Mutations in a minibinder modeled against a GxxExxY protein

The starting design is an 82-residue minibinder that lays its second helix across helices and a strand of the target, a GxxExxY protein.

Target sequence: MAEATLKRRDLIYPELSYKIVGILYETFNSLGYGYKETYYQRAIAANLKSNKLFFKEQVLAMVKFKGNVIGKFYLDFLIKDKIILEIKKIDRFSKQEINQVSGYLKATGLKLGILAHFTRDGIKFKRVLNDDSYIRKN

Starting design: GKPIAEMTDADLVASARETAEQIERDLAAGNFDDDTDQAIFYVAYLAHKLPKSDPDRAELLSSYKTLLERNGLNTEGLFSID

Folding the sequences together gives this model.
């Protein structure tokens, strides 16, 4: 084993992540490229439901500083109260989008977000970890 | 590459094995980035698309689970064989 030299990410929520990623692939396989982002969101919601995964859509989250709300955002999906799923229809991940999901994780205290892009070539996704959860609770 | 919807069973096996070999090389080199993370779930998805009766499916899931666990990764539920 390479334990002596490895800097690894553990797989956080591997079973739930697998189920979500499978739903992303099945959604794109069924629809193909070319639809509005909201159509993919609706199809994902339908597939989450048919797979009996508990989820919430458009979840309000607040950024607080010293007891004051300084910002609001809406999560596309919160799945089993554990994983944020954000959907974008663009061909490339951007630093801004990754930073946005990181901010969501910090504000909510959740461990893991999945940023998914529906591209011409298929689904691309990135699992974004909350740094605090990476160090302490996993 | 070919869209997953257009892949034959042989395409699924070949792509899963090739990707798993790249993952093994990355892990042996001490590399684990977002592409490696994504590839791990991609192989699992391809393997599970094979028919349950396909002997390549069972072999692929078992050998790939062993690969990941040998490298210290938590595979809880990721490669369950039905």
């Amino acid at each position: 084993m390479a334990e002596a030299t490895l800097k690894r990410r553990d797989l956080i929520y591997p079973e739930l992540s697998y189920k979500i990623v499978g739903i992303l692939y099945e959604t794109f396989n069924s629809l193909g490229y070319g639809y509005k982002e909201t159509y993919y969101q609706r199809a994902i919601a339908a597939n989450l439901k048919s797979n009996k995964l508990f989820f919430k859509e458009q979840v309000l989250a607040m950024v607080k500083f010293k007891g004051n709300v300084i910002g609001k955002f809406y999560l596309d999906f919160l799945i089993k109260d554990k994983i944020i799923l954000e959907i974008k229809k663009i061909d490339r991940f951007s630093k801004q989008e990754i930073n946005q999901v990181s901010g969501y994780l910090k504000a909510t205290g959740l461990k893991l977000g999945i940023l998914a892009h529906f591209t011409r070539d298929g689904i691309k996704f990135k699992r974004v970890l909350n740094d605090d959860s990476y160090i302490r609770k996993n | 590459g070919k869209p997953i919807a257009e892949m034959t069973d042989a395409d699924l096996v070949a792509s899963a094995r090739e990707t798993a070999e790249q993952i093994e090389r990355d892990l042996a080199a001490g590399n684990f980035d977002d592409d490696t993370d994504q590839a791990i779930f991609y192989v699992a998805y391809l393997a599970h698309k094979l028919p349950k009766s396909d002997p390549d499916r069972a072999e692929l899931l078992s050998s790939y689970k062993t690969l990941l666990e040998r490298n210290g990764l938590n595979t809880e539920g990721l490669f369950s064989i039905d």

At the center, binder F41 sits among target L11, P14, S17, Y18, V21, F125 and R127. Binder D34 forms salt bridges with target R9 and K126, and binder D37 pairs with target R127. Further along the helix, binder Y45 lies against target G22, Y25 and E26, while binder H48 hydrogen-bonds to target Y18. Binder loops cover the edges.

All structures and effects on binding are computational estimates, and none has been tested by experiment. Each step mutates the reference, the best design up to that point, and is compared with it.

Step 1. I4->M is predicted to strengthen binding. In the binder's N-terminal loop, methionine keeps the contact that isoleucine makes with target Y25, and its flexible, unbranched chain may fit the ring better. Elsewhere, binder L73 gains target L11, while binder A5 leaves target N29. The variant becomes the reference.

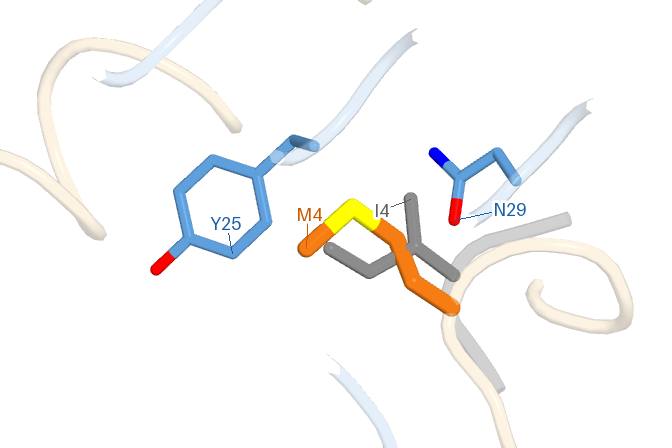
I4->M beside target Y25 and N29, with the old side chain in gray, the new one in orange and target residues in blue. Throughout, dashed lines are the polar contacts of just the one model drawn; the text follows the consensus of the predictions, so the two can differ.

Step 2. For F41->L + E76->L, the predicted effect is strongly negative, and the binder can no longer be placed reliably. F41 occupies the largely hydrophobic center of the site, whereas loop residue E76 only grazes target P14 and E15. Replacing the ring with a smaller side chain is the likelier cause, although the pair does not isolate it. Neither mutation is kept.

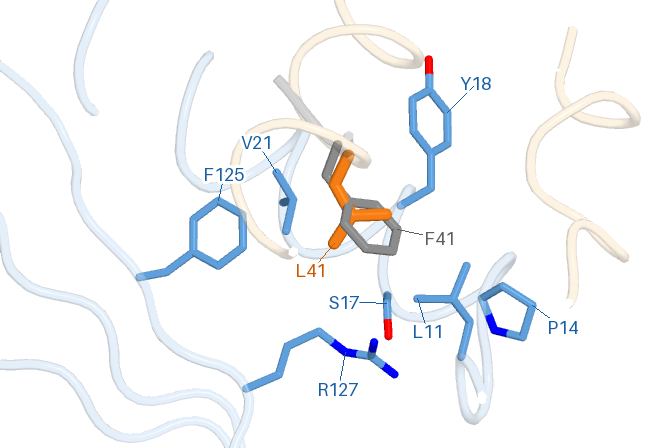
F41->L among target L11, P14, S17, Y18, V21, F125 and R127.

Step 3. D34->Q is predicted to weaken binding. In helix 2, aspartate lies against target K126 and forms a salt bridge with it; the longer, neutral glutamine meets target Y134 instead. The binder settles differently, with its Q38 taking up K126 and its F41 losing target V21. Glutamine appears not to hold this end of the helix in place, and D34 stays.

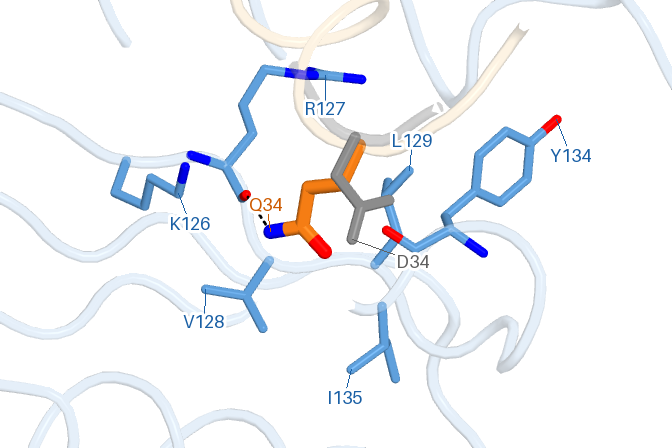
D34->Q near target K126, R127 and Y134, with the old binder superposed on the new pose.

Step 4. Y45->H + L73->F + E76->R has a negative predicted effect. The smaller histidine in helix 2 keeps target Y25 but loses G22. In the loop, F73 retains target L11 and exchanges D10 for R9, while R76 remains as marginal as the glutamate. Binder F41 also loses target V21, and binder N74 loses target P14. Poorer coverage of the target helix may contribute, but the mutations cannot be separated, and all are dropped.

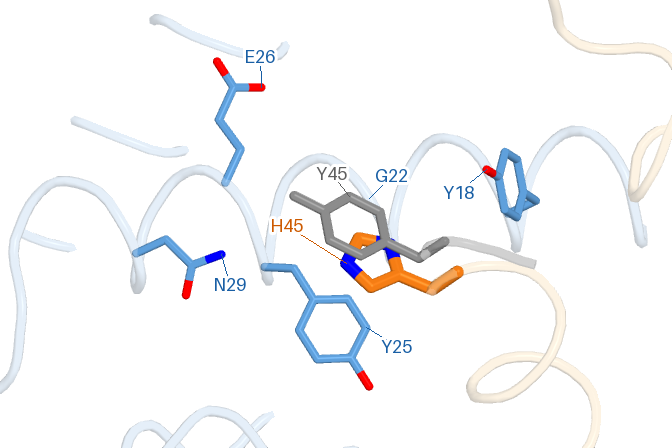
Y45->H facing target Y18, G22, Y25, E26 and N29.

Step 5. With Y45->L, binding is predicted to weaken. Tyrosine covers target G22 and Y25, whereas leucine turns to Y18, V21 and F125 as the binder moves. Binder Q38 gains hydrogen bonds to the target strand's backbone, but binder D34 loses its salt bridge to target K126, and binder H48 its hydrogen bond to target Y18. Together with step 4, this suggests that a large ring suits the space left by the target's glycine. Y45 stays.

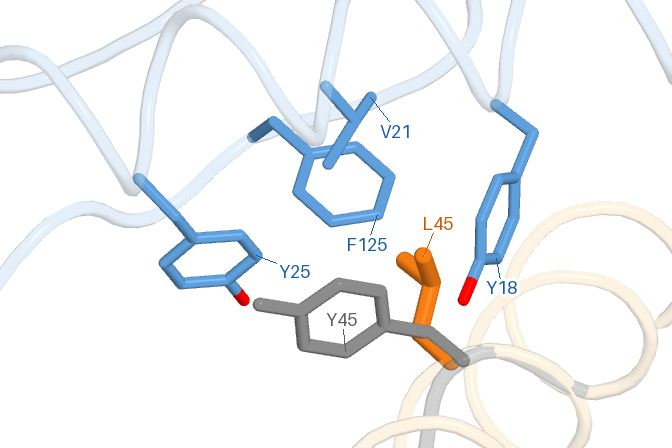
Y45->L near target Y18, V21, Y25 and F125, with the old binder superposed on the new pose.

Step 6. The predicted effect of F32->Y + Q38->E is positive. The loop ring at position 32 moves from target D10 to R8. In helix 2, E38 keeps the glutamine's contact with target F125, adds a hydrogen bond to its backbone and reaches K124. A carboxylate plausibly suits this lysine-rich strand, though neither mutation can be credited alone. Binder L78 also gains target P14 and binder A5 regains target N29, while binder F41 loses target V21. Both mutations enter the reference.

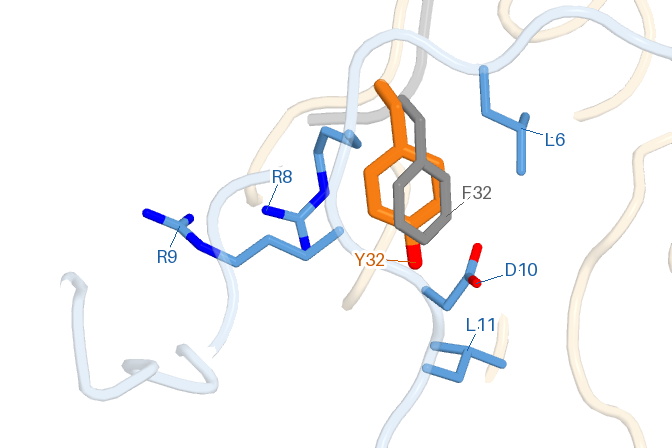
F32->Y beside target R8, R9, D10 and L11.

Step 7. L78->K is predicted to weaken binding sharply. Leucine in the binder's C-terminal loop rests against target P14 and Y18; lysine loses Y18 and hardly reaches P14. At the other edge, binder M4 and A5 come away from target Y25 and N29. The proline and tyrosine rings offer a nonpolar surface, which probably suits leucine better than a charged chain. L78 is retained.

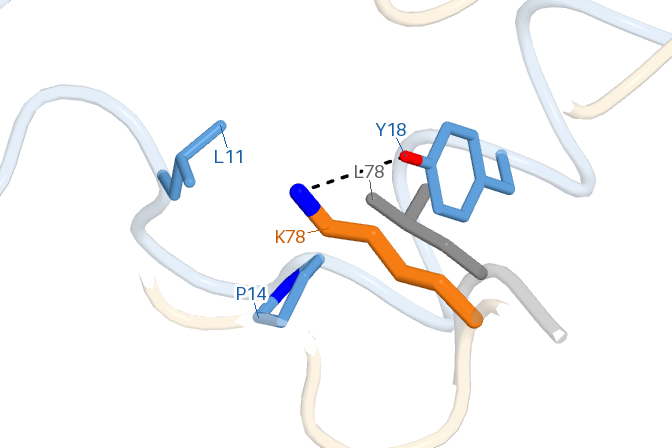
L78->K next to target L11, P14 and Y18.

Step 8. D34->S + A44->L leaves predicted binding essentially unchanged. Serine replaces the salt bridge to target K126 with a hydrogen bond. Further along helix 2, L44 lies against target Y18, as alanine does, and adds a hydrogen bond involving the backbone. Binder A5 loses target N29 and binder F41 loses target P14, so gains and losses may cancel. The reference stands, but the charge at position 34 appears dispensable in this combination.

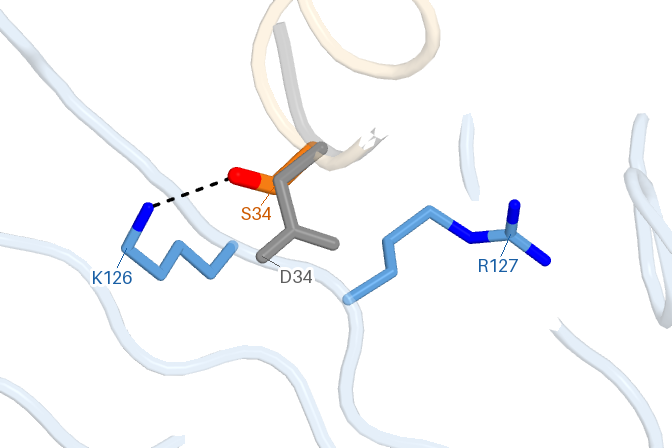
D34->S beside target K126 and R127.

Step 9. For Y32->I + D34->S, the prediction is weaker binding. Isoleucine contacts target R9 rather than R8, and serine touches target K126 with neither a salt bridge nor a hydrogen bond. Binder D35 pairs with the lysine instead, while binder D37 loses its packing against target R127. A looser hold on the strand could account for the result, though either mutation may be responsible. Neither is adopted.

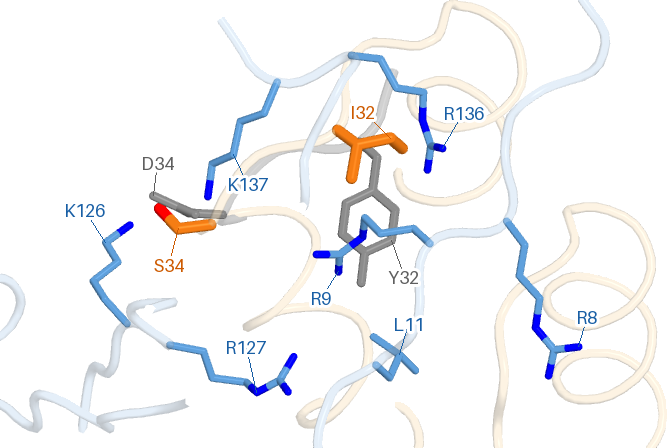
D34->S and Y32->I with target R8, R9, K126 and R127.

Step 10. A5->F + D34->E + E38->D has a large negative predicted effect, and modeling yields no dependable placement. In the reference, A5 touches target N29, D34 pairs with target K126, and E38 bonds to the backbone of target F125. Both acids keep their charge but change their reach, which may matter for polar contacts; the bulky phenylalanine could equally be at fault. All are discarded.

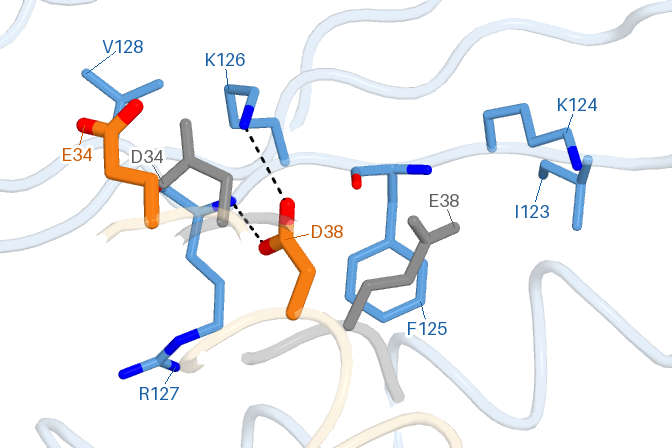
E38->D and D34->E along target K124, F125, K126 and R127.

Step 11. D34->N + E38->M is predicted to weaken binding greatly. Asparagine stays against target K126 without the salt bridge and hydrogen-bonds to the backbone of target F125. Methionine still touches target K124 and F125 but cannot reproduce the glutamate's backbone bond. Removing both negative charges beside a basic strand is a plausible cause, with each mutation's share unknown. The reference is unchanged.

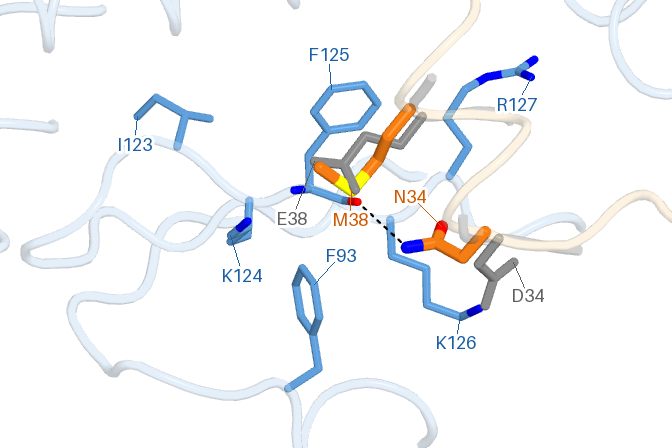
E38->M and D34->N facing target K124, F125, K126 and R127.

Step 12. With L12->K + D34->S + A44->L, binding is predicted to strengthen. S34 again trades the salt bridge for a hydrogen bond to target K126, and L44 takes the alanine's place against target Y18. Binder Y45 gains target E26, while binder F41 loses target P14. Only L12->K distinguishes this variant from step 8, which points to the lysine as the difference in this setting. Yet position 12, in helix 1, has no lasting target contact before or after, so the contacts do not explain its effect. All three mutations are carried forward.

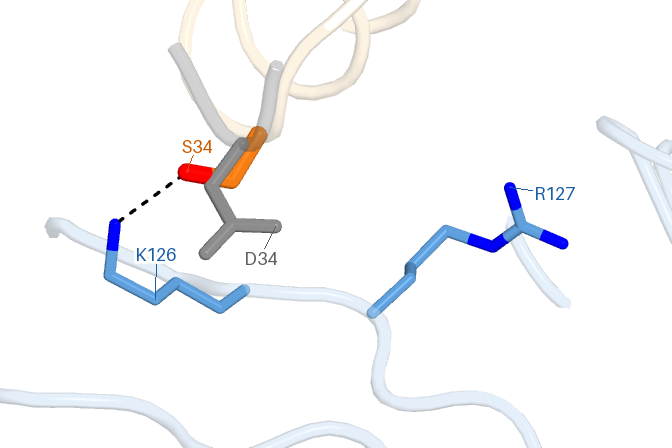
D34->S with target K126 and R127.

Step 13. Y32->I has a neutral predicted effect. In the current reference, the loop tyrosine only brushes target L11, whereas isoleucine lies against R8 and R9. Binder D35 gains a salt bridge to target K126, and binder N74 a backbone hydrogen bond with target D10, without net benefit. The loss in step 9 thus seems to depend on the accompanying residues. Y32 remains.

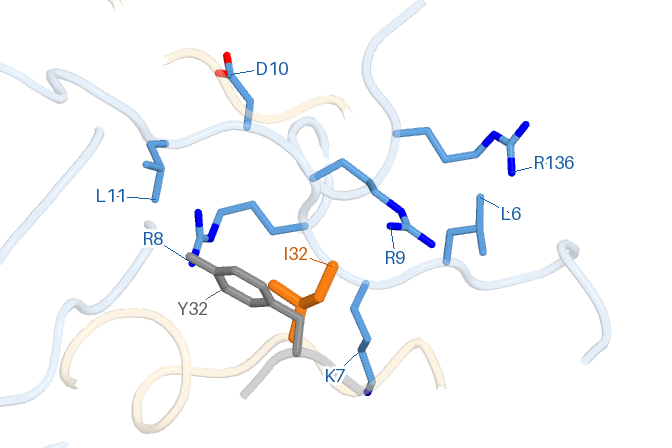
Y32->I near target R8, R9, D10 and L11.

Step 14. No appreciable change in binding is predicted for G1->K + Y32->I. Like the glycine, the terminal lysine makes no persistent target contact. I32 reaches target R8, and the bonds formed by binder D35 and N74 recur. Binder F41 regains target P14, but binder S34 loses its hydrogen bond to target K126. These exchanges appear to balance, and the reference is kept.

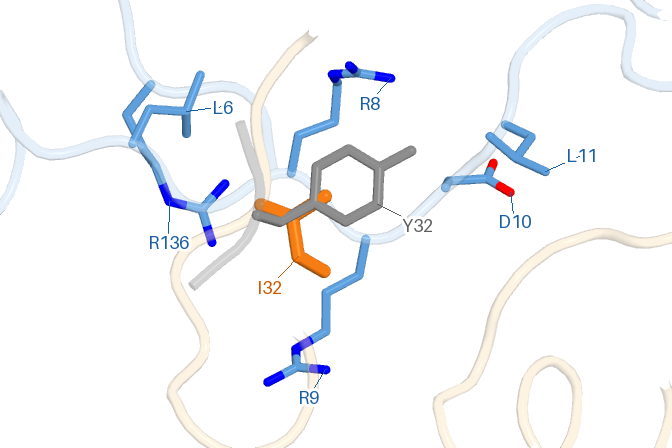
Y32->I alongside target R8, R9, D10 and L11.

Step 15. Y32->I + K65->R + I81->A is predicted to leave binding about the same. Positions 65, in helix 3, and 81, in the C-terminal loop, do not engage the target with either side chain. I32 meets target R9, binder D35 again pairs with target K126, and binder I40 gains target L11. The varying contacts of position 32 suggest a loosely held edge. None of these mutations is taken up.

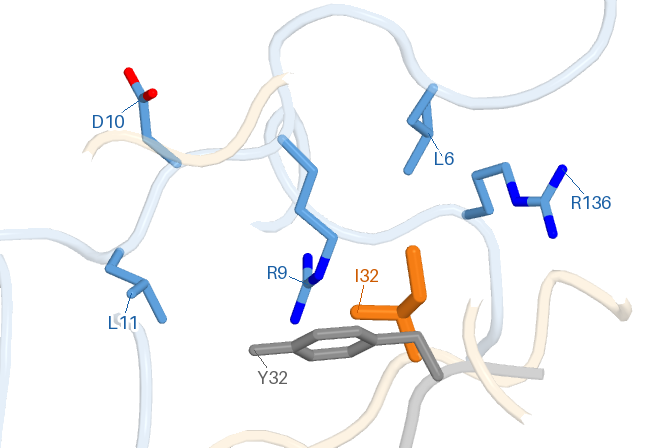
Y32->I next to target R9, D10 and L11.

Step 16. The predicted effect of D37->R + F41->E is strongly negative, with no trustworthy bound arrangement. Arginine puts a like charge where helix 2 forms a salt bridge with target R127. Glutamate puts a charge where the ring sits among target L11, Y18, V21 and F125. Either could disrupt the interface, and both are rejected.

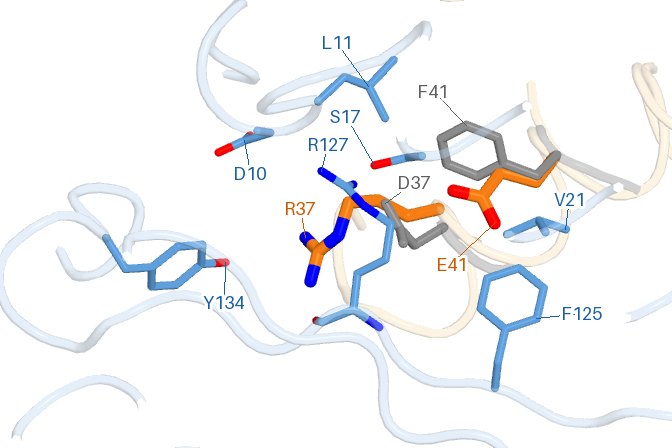
F41->E and D37->R near target L11, V21, F125 and R127, with the variant superposed on the earlier design's pose.

The best design overall is that of step 12, carrying I4->M + L12->K + F32->Y + D34->S + Q38->E + A44->L. It is predicted to bind far more strongly than the starting design, and its interface is modeled with confidence.

Final design: GKPMAEMTDADKVASARETAEQIERDLAAGNYDSDTDEAIFYVLYLAHKLPKSDPDRAELLSSYKTLLERNGLNTEGLFSID

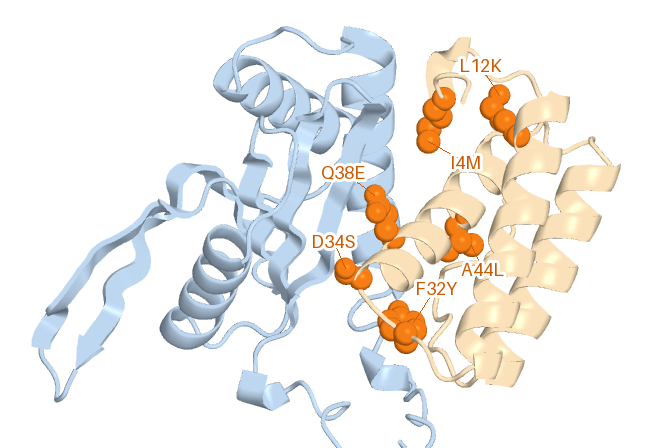
The whole final complex, with the target in pale blue, the binder in pale orange and side chains that differ from the start as orange spheres.

On this target, the predictions favor a hydrophobic center bordered by polar contacts. Binder F41 fills the center, although it is only ever mutated alongside other positions. Single mutations support tyrosine at 45, over target G22 and Y25, leucine at 78, against target P14 and Y18, and methionine at 4, against target Y25. The favored design also surrounds target Y18 with binder L44 and H48, and pairs binder K49 with target E26.

Along the target's basic strand, the predictions favor aspartate at binder position 37 for R127, glutamate at 38 for the F125 backbone, and a short aspartate or hydrogen-bonding serine at 34 for K126. Position 32 accepts tyrosine or isoleucine in the final background, and lysine at 12 is favored for reasons not evident at the interface. The predictions argue against lysine at 78, leucine at 45 and glutamine at 34, and against combinations that shrink or charge position 41 or remove the acids at 34 and 38 together.